# Substitutions in a nanobody designed against the phosphocarrier protein HPr

The starting design was a 116-residue nanobody (VHH) modelled against a largely helical face of the bacterial phosphocarrier protein HPr.

Target sequence: MAVERTVTVQHPEGLHARPAAMFVQMASRYASEIEVEAKGQKSSAKSILGVLKLGVSRGEAVTIRATGADEEAAVEGLAAFLAGEADRGATS

Starting nanobody: QVQLVESGGGLVQPGGRLRLSCAASGFAISEAVMQWYRQSPGTERELVAAIVGRRGNRDYGDSVKGRFTISRDNAKTTVYLEMNSLKPEDTATYYCSAVWNGVEYWGRGTQVTVSS

In silico complex, binder last:
């Protein structure tokens, strides 16, 4: 059973360079398998090259799908990050 | 204080080998996203390879897959890039990068030149 959520990316750089690496670091702390999908392409949330290849800009939609013991926490935390909530103050 | 220091660059002939090292201090590399980027003059930086988190998931750019290997020694806090079958197009400045605890760190770079 998987949990998924679609969010619009609010980071000015989208999911490139620094925001992408931060996203992947956060994802790597969860036990769940985590998939991200954008623009019809899929990647593991734990693969920095996979995430960068999605080519996600600010304002584009990303679907996060997690399966595992912490699947709800993973989806919630990563969705908040993409929406510019959890890490906004830590990075500015 | 976080520091990243690259070494191991140099001049090598096509088909040659080099091993780059990134000595890290001030944090546990096992918790970070550790990356190698490269940049040639007039181009954007290109992600070459990454090793991610405690599980050590590894990623490689398409242009280097099968030729380069990223690895790390957590006890020595050092990340390596083993480069085999080097080509002239691999000529670039290679940078070590770390993302840890919400912050991105960069080394100063080491030059790799592949030329006959």
């Amino acid at each position: 059973m998987a949990v998924e959520r679609t969010v619009t990316v609010q980071h000015p750089e989208g999911l490139h360079a620094r925001p992408a690496a931060m996203f992947v670091q956060m994802a790597s702390r969860y036990a769940s398998e985590i998939e991200v999908e954008a623009k019809g392409q899929k990647s593991s949330a734990k693969s920095i090259l996979g995430v960068l290849k999605l080519g996600v800009s600010r304002g584009e939609a990303v679907t996060i799908r997690a399966t595992g013991a912490d699947e709800e926490a993973a989806v919630e935390g990563l969705a908040a990050f993409l929406a510019g909530e959890a890490d906004r103050g830590a990075t500015s | 204080q976080v520091q990243l220091v690259e070494s191991g660059g140099g001049l090598v002939q096509p088909g040659g080998r080099l091993r780059l090292s990134c000595a890290a201090s001030g944090f546990a590399i096992s918790e970070a996203v550790m990356q190698w980027y490269r940049q040639s003059p007039g181009t954007e930086r290109e992600l070459v390879a990454a090793i991610v988190g405690r599980r050590g998931n590894r990623d490689y750019g398409d242009s280097v897959k099968g030729r380069f290997t990223i690895s790390r020694d957590n006890a020595k806090t050092t990340v390596y890039l083993e480069m085999n079958s080097l080509k002239p197009e691999d000529t670039a400045t290679y940078y070590c990068s770390a993302v840890w605890n919400g912050v991105e760190y960069w080394g100063r770079g080491t030059q790799v030149t592949v030329s006959s």

Residues are numbered sequentially along each chain, without an antibody numbering scheme. All structures and binding outcomes were computational estimates, and none was measured.

In CDR1, the backbone of E31 hydrogen-bonded to target Q25, and V33 packed against target V24 and Q25. In CDR2, V52 met target V24, while D59 hydrogen-bonded to target S47 and the backbone of I48 and L49. Framework L47 covered target I48, L49 and L52, and D62 formed a salt bridge with target K53. In CDR3, V99 rested on target A21 and M22, while E104 and the backbone of G102 engaged target R18.

Each candidate was compared with the baseline, the best design up to that point.

## R to E at position 55 and E to W at position 104

Computed binding stayed about level, and the starting design remained the baseline. In CDR2, R55 had made no steady contact, whereas E55 formed a salt bridge with target K46. In CDR3, the large W104 ring kept the packing on target R18 and extended it to A17 and A21. These added contacts brought no clear net benefit.

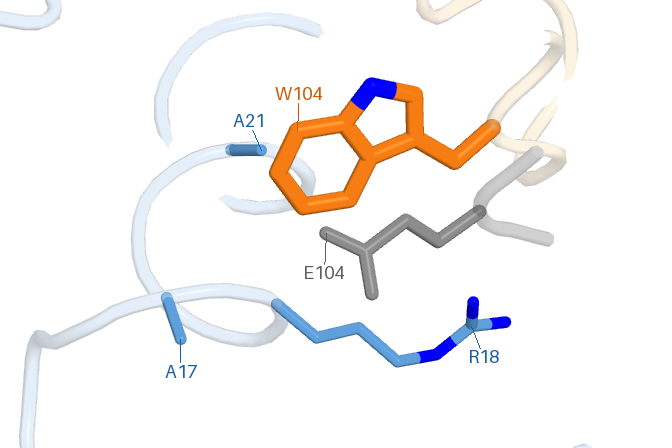
E to W at position 104 beside target A17, R18 and A21, with the old side chain gray, the new one orange and target residues blue. Here and below, any dashes link polar atoms that lie close in one sampled model; some don't hold up in repeat predictions, and the text doesn't count them.

## V to N at position 52 and N to Y at position 57

This CDR2 pair lowered computed binding and left no reliable pose. V52 had packed on target V24, while N57 had only grazed target K46. A polar amide may have been a poor partner for valine, although the bulky tyrosine could also have contributed.

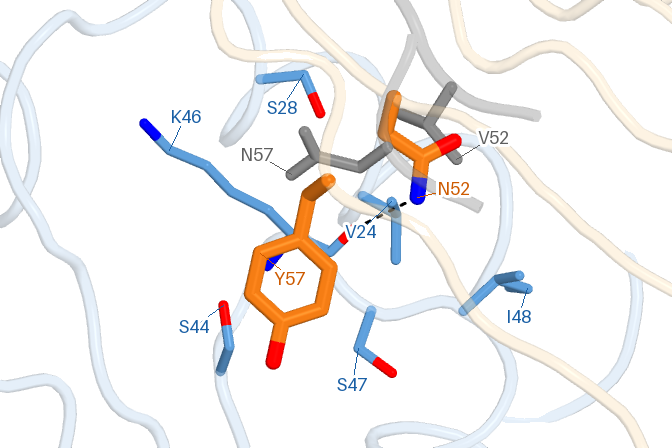
V to N at position 52 and N to Y at position 57, near target V24, S28 and K46.

## D to F at position 59 and G to L at position 102

Computed binding fell sharply, and the candidate could not be placed with confidence. Phenylalanine cannot accept the hydrogen bonds that D59 had made with target S47 and the adjoining backbone. Leucine also added bulk where the G102 backbone had bonded to target R18, so either substitution could have been responsible.

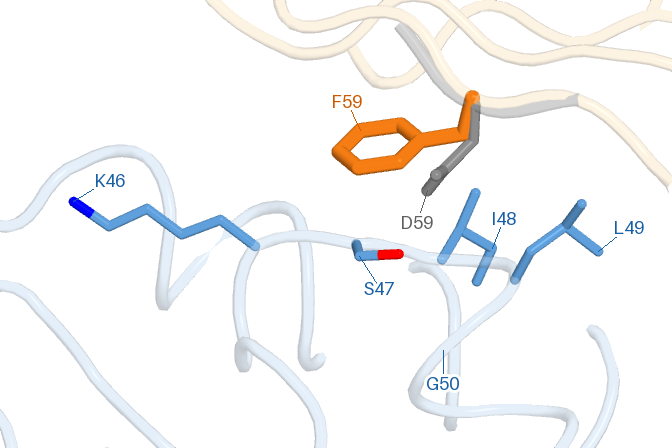
D to F at position 59, overlaid on the baseline pose near target S47, I48 and L49.

## V to Q at position 99 and G to T at position 102

These CDR3 substitutions caused a large drop in computed binding, with no dependable pose. V99 had offered a compact, nonpolar surface to target A21 and M22, and glutamine is longer and polar. Threonine may also have restricted the loop near target R18, since it allows fewer backbone conformations than glycine.

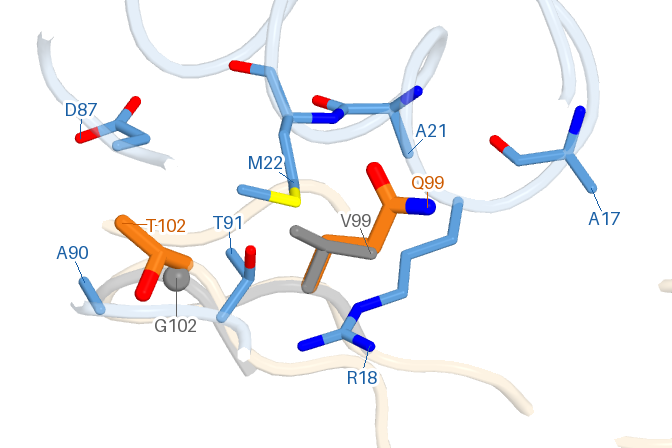
V to Q at position 99 and G to T at position 102, overlaid on the baseline pose near target R18, A21 and M22.

## A to L at position 32 and D to L at position 59

With both leucines, computed binding went far down and the placement became uncertain. A32 in CDR1 had only brushed target Q25. Leucine resembles aspartate in shape but has no oxygen atoms in its side chain, so losing the D59 hydrogen bonds around target S47 was a plausible cause, though not an isolated one.

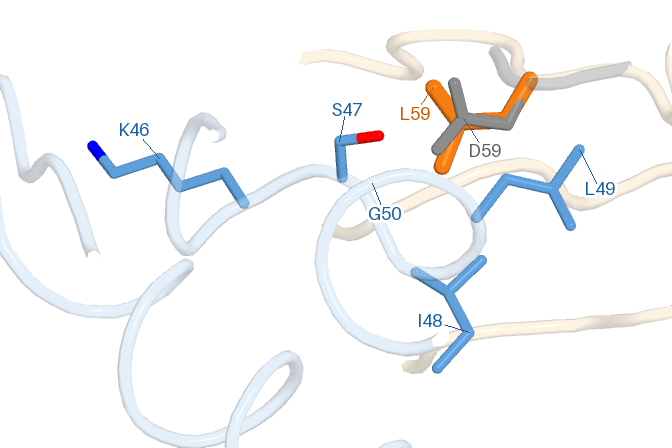
D to L at position 59, overlaid on the baseline pose near target S47, I48 and L49.

## V to I at position 99 and W to R at position 100

Computed binding dropped steeply, and no trustworthy pose emerged. Isoleucine slightly enlarged the side chain that had faced target A21 and M22. W100 had hardly reached target Q25, but arginine added positive charge to a loop near target R18. The earlier contacts did not show which mattered.

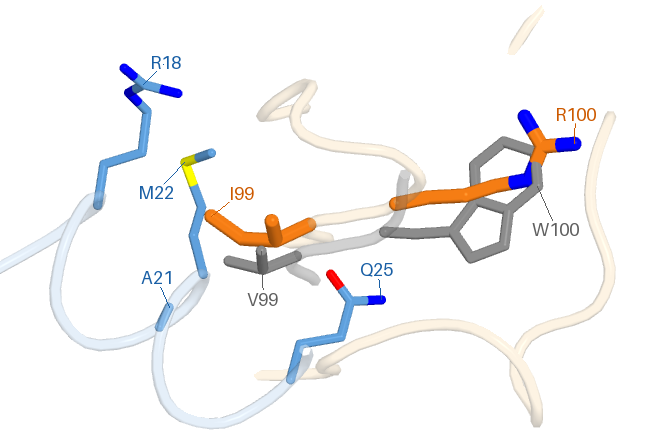
V to I at position 99 and W to R at position 100, near target R18, A21, M22 and Q25.

## D to W at position 59 and G to D at position 102

The candidate showed much lower computed binding and no settled pose. Tryptophan put a large ring where the small D59 carboxylate had bonded to target S47 and the I48 and L49 backbone. Aspartate at 102 could in principle have paired with target R18, but nothing indicated such a benefit.

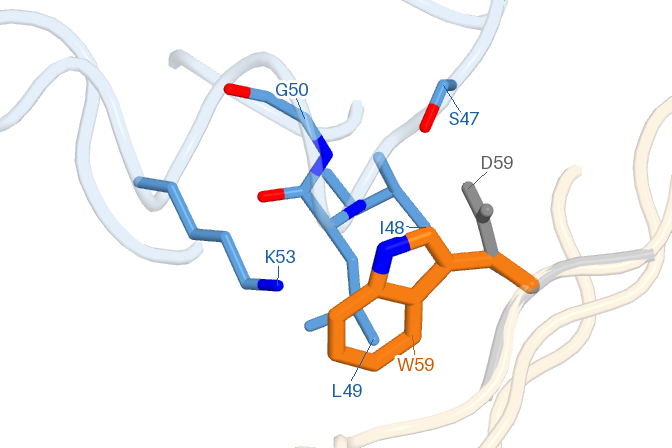
D to W at position 59, overlaid on the baseline pose near target S47, I48 and L49.

## V to Q at position 99 and G to R at position 102

A large loss of computed binding followed, again without a reliable placement. Glutamine replaced the valine on target A21 and M22, and arginine brought a like charge toward target R18. Both candidates with Q99 had also lost G102, so the effects could not be separated.

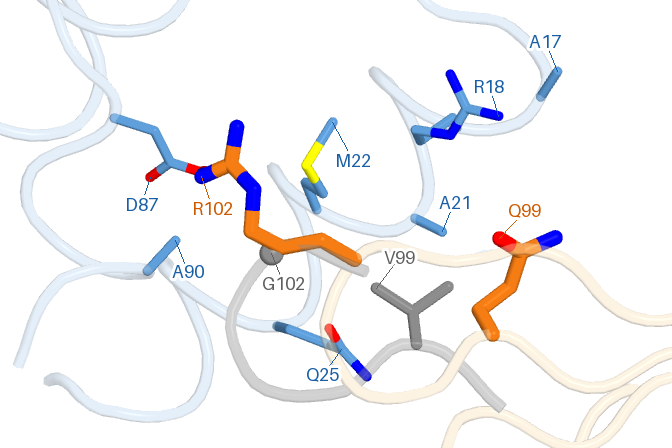
V to Q at position 99 and G to R at position 102, near target R18, A21 and M22.

## V to G at position 52 and G to S at position 53

Computed binding went down markedly, and the pose was unresolved. Glycine removed the side chain that had packed on target V24, while serine added one where G53 had skimmed target S28. Lost nonpolar packing or an altered CDR2 conformation could each have accounted for this.

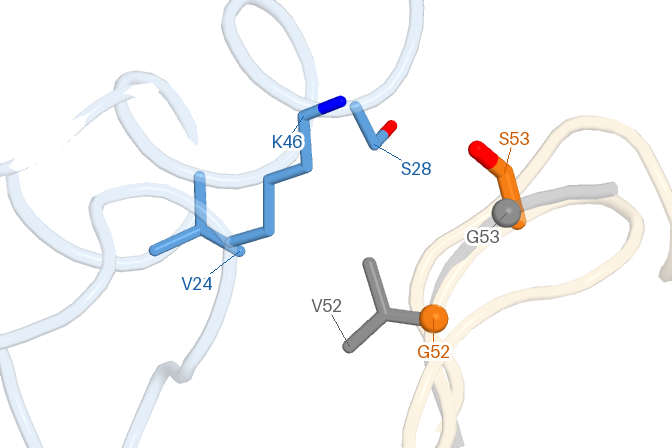
V to G at position 52 and G to S at position 53, overlaid on the baseline pose near target V24 and S28.

## Q to V at position 35 and V to G at position 103

Computed binding went up, and this candidate became the baseline. Q35, at the end of CDR1, had lightly touched target A21 and I48, whereas V35 made no steady contact. Position 103 in CDR3 made none before or after, and binder L47 lost its packing on target L49.

The contacts therefore did not explain the gain. Removing a polar group beside a nonpolar patch, or freeing CDR3 to settle differently, may have helped.

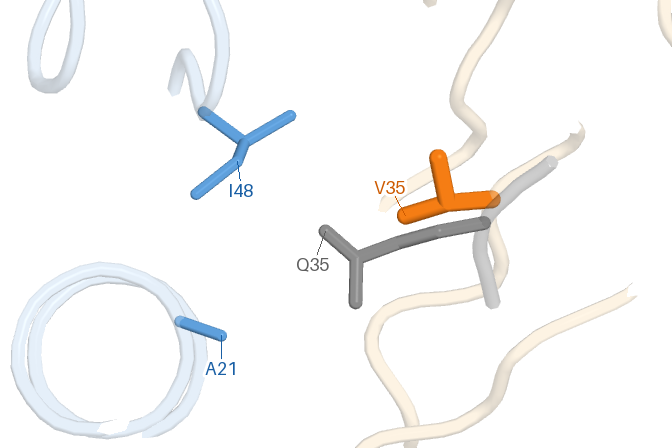
Q to V at position 35, near target A21 and I48.

## N to L at position 57 and V to T at position 99

Relative to the new baseline, computed binding declined. L57 packed on target S47, where N57 had only grazed K46. T99 kept the contacts of valine with target A21 and M22, but its hydroxyl may have suited that nonpolar surface less well than a methyl group.

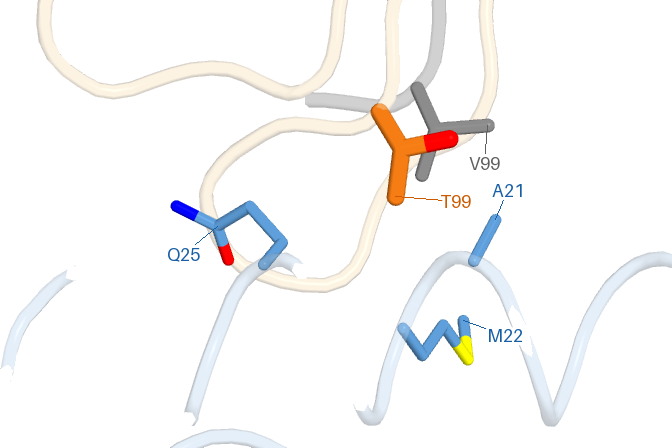
V to T at position 99, near target A21, M22 and Q25.

## R to N at position 55 and V to I at position 99

This pair sent computed binding far down and gave no credible pose. In the baseline, R55 lay close to the like charge of target K46, so a neutral asparagine might have relieved repulsion. Any such relief was outweighed, possibly because isoleucine fitted less well against target A21 and M22.

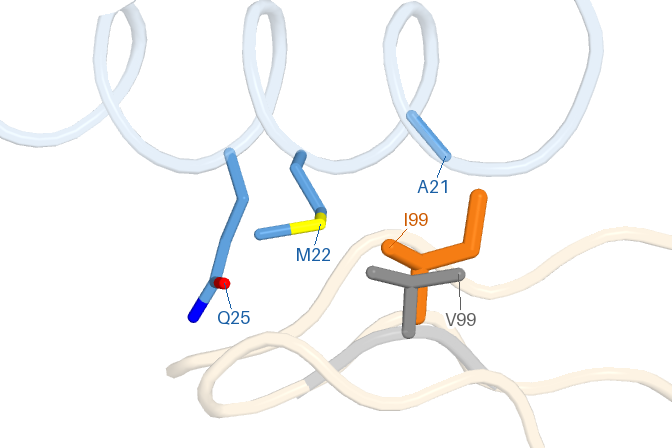
V to I at position 99, overlaid on the baseline pose near target A21, M22 and Q25.

## E to S at position 31 and R to G at position 55

Computed binding was essentially unchanged, and the baseline was kept. S31 preserved the backbone hydrogen bond to target Q25 but lacked the salt bridge that E31 made with target R29 in the baseline. G55 removed the positive charge near target K46. Either both effects were small or they offset each other.

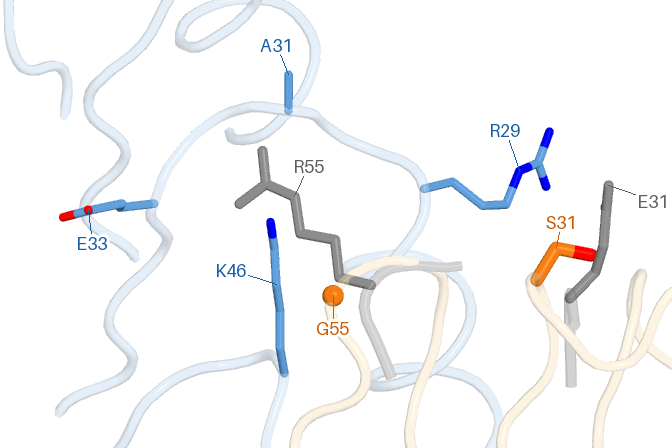
E to S at position 31 and R to G at position 55, near target R29, A31 and K46.

## V to N at position 33 and G to V at position 102

Computed binding decreased greatly, leaving the pose undetermined. Asparagine put a polar amide where V33 had packed on target V24 and Q25. G102 now made only glancing contact with target R18 and M22, but a branched valine may still have strained CDR3.

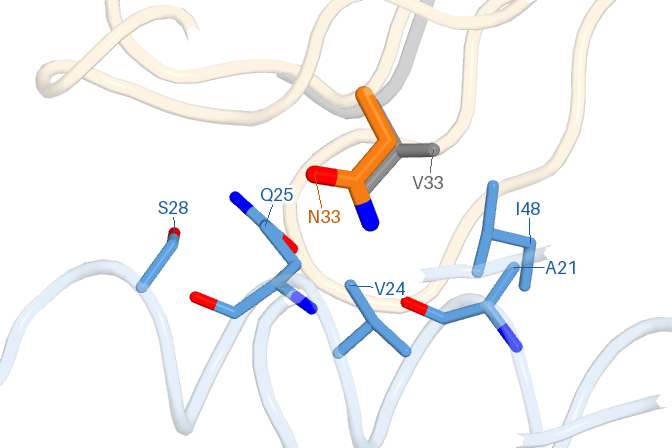
V to N at position 33, overlaid on the baseline pose near target A21, V24, Q25 and I48.

## N to E at position 57 and V to I at position 99

The result was lower computed binding. E57 packed on target K46 without forming a salt bridge, and I99 reached target Q25 as well as A21 and M22. Binder L47 regained target L49, while D62 lost its salt bridge with target K53. Every candidate with I99 had fallen below its baseline, suggesting little tolerance for extra bulk there, although each carried another substitution.

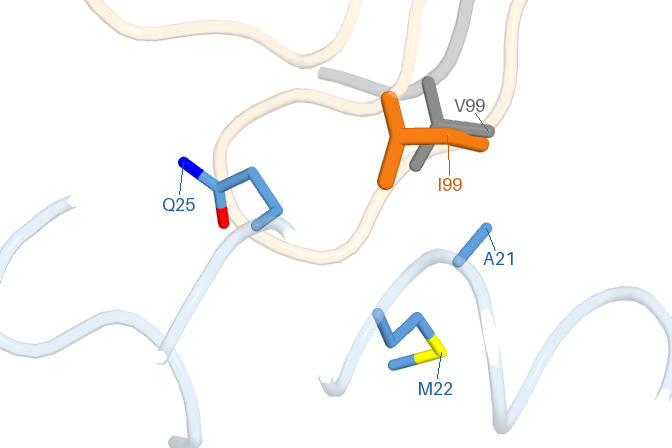
V to I at position 99, near target A21, M22 and Q25.

## A to P at position 28 and V to L at position 33

Computed binding rose substantially, and this CDR1 pair was carried into a new baseline. Position 28 made no steady contact as either residue. L33 kept target Q25 and exchanged V24 for A21 and I48, spanning nonpolar residues from separate helices.

Elsewhere, binder L47 gained packing on target L49, V52 on S28, and D59 on I48. D59 lost its hydrogen bond to the target L49 backbone, and the salt bridge from D62 to target K53 disappeared. The longer leucine probably filled the interface better, but proline may also have helped by stiffening the loop.

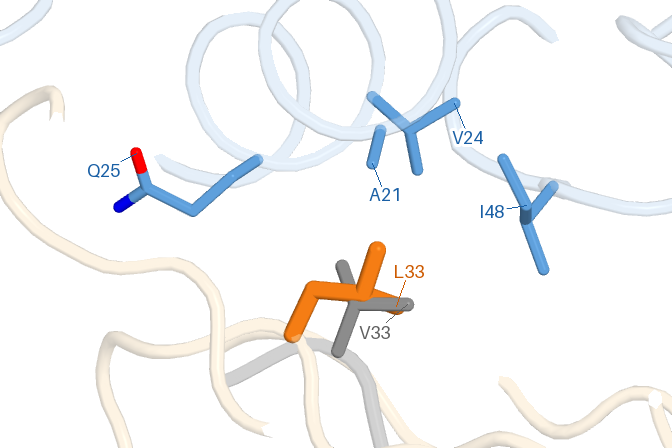
V to L at position 33, near target A21, V24, Q25 and I48.

## V to Q at position 52 and R to V at position 55

Against this baseline, computed binding fell a long way. Q52 kept the packing on target V24 and S28 and added a hydrogen bond to S28. V55 lost the faint contact of R55 with target A31. Since other substitutions at 55 had appeared in neutral candidates, the cost of burying a polar amide beside target V24 was the likelier explanation.

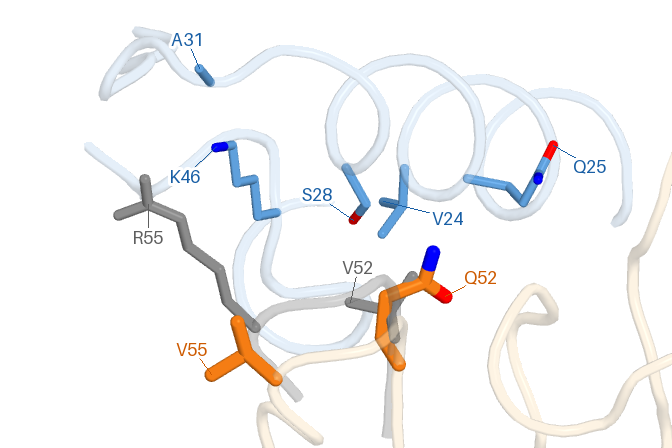
V to Q at position 52 and R to V at position 55, near target V24, S28 and A31.

## G to S at position 53 and G to K at position 102

Replacing both glycines greatly reduced computed binding, so the baseline stood. S53 packed on target S28, which G53 had only skimmed. K102 packed on target M22 and made a backbone hydrogen bond to R18, where G102 had lightly touched M22 and A90. However, binder V52 lost target V24, suggesting that the added side chains disturbed the existing fit.

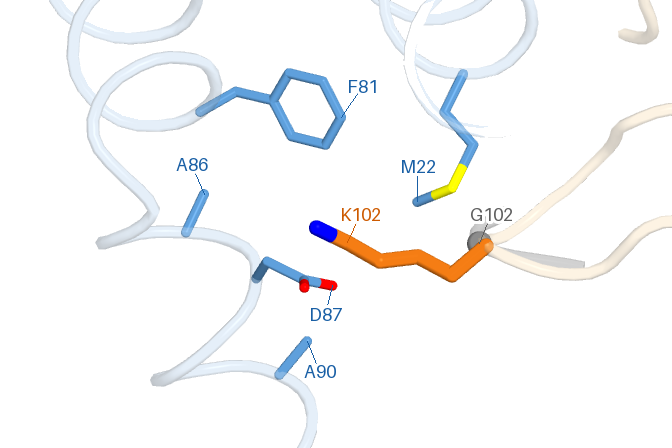
G to K at position 102, near target M22, D87 and A90.

## The final design and what the target favored

The best design combined A to P at position 28, V to L at position 33, Q to V at position 35 and V to G at position 103. Its computed binding was far above that of the start, and its interface was predicted with confidence.

Final nanobody: QVQLVESGGGLVQPGGRLRLSCAASGFPISEALMVWYRQSPGTERELVAAIVGRRGNRDYGDSVKGRFTISRDNAKTTVYLEMNSLKPEDTATYYCSAVWNGGEYWGRGTQVTVSS

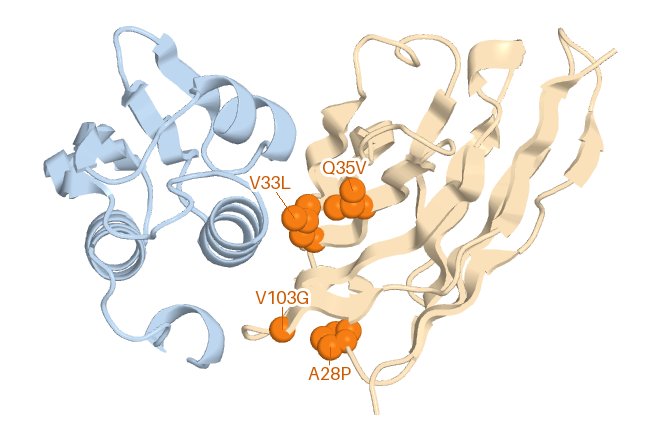
The final complex, with the target pale blue, the binder pale orange and side chains that differ from the start as orange spheres.

The predictions favored well-fitted aliphatic side chains over the target's nonpolar patch. These were binder L33 on A21, Q25 and I48, V99 on A21, M22 and Q25, V52 on V24 and S28, and L47 on I48 and L49. They also favored a small hydrogen-bond acceptor, D59, at target S47 and the I48 backbone. At the edges, the E31 backbone held target Q25 and E104 packed on target R18, and both positions tolerated another side chain.

Because substitutions came in pairs, individual effects remained inferences. On that basis, the predictions argued against polar residues at binder positions 33, 52 and 99, isoleucine at 99, glycine at 52, nonpolar or aromatic replacements for D59, and added side chains at G53 or G102. A new salt bridge or hydrogen bond was not enough to raise computed binding, and the largest gain came with closer nonpolar packing around target A21 and I48.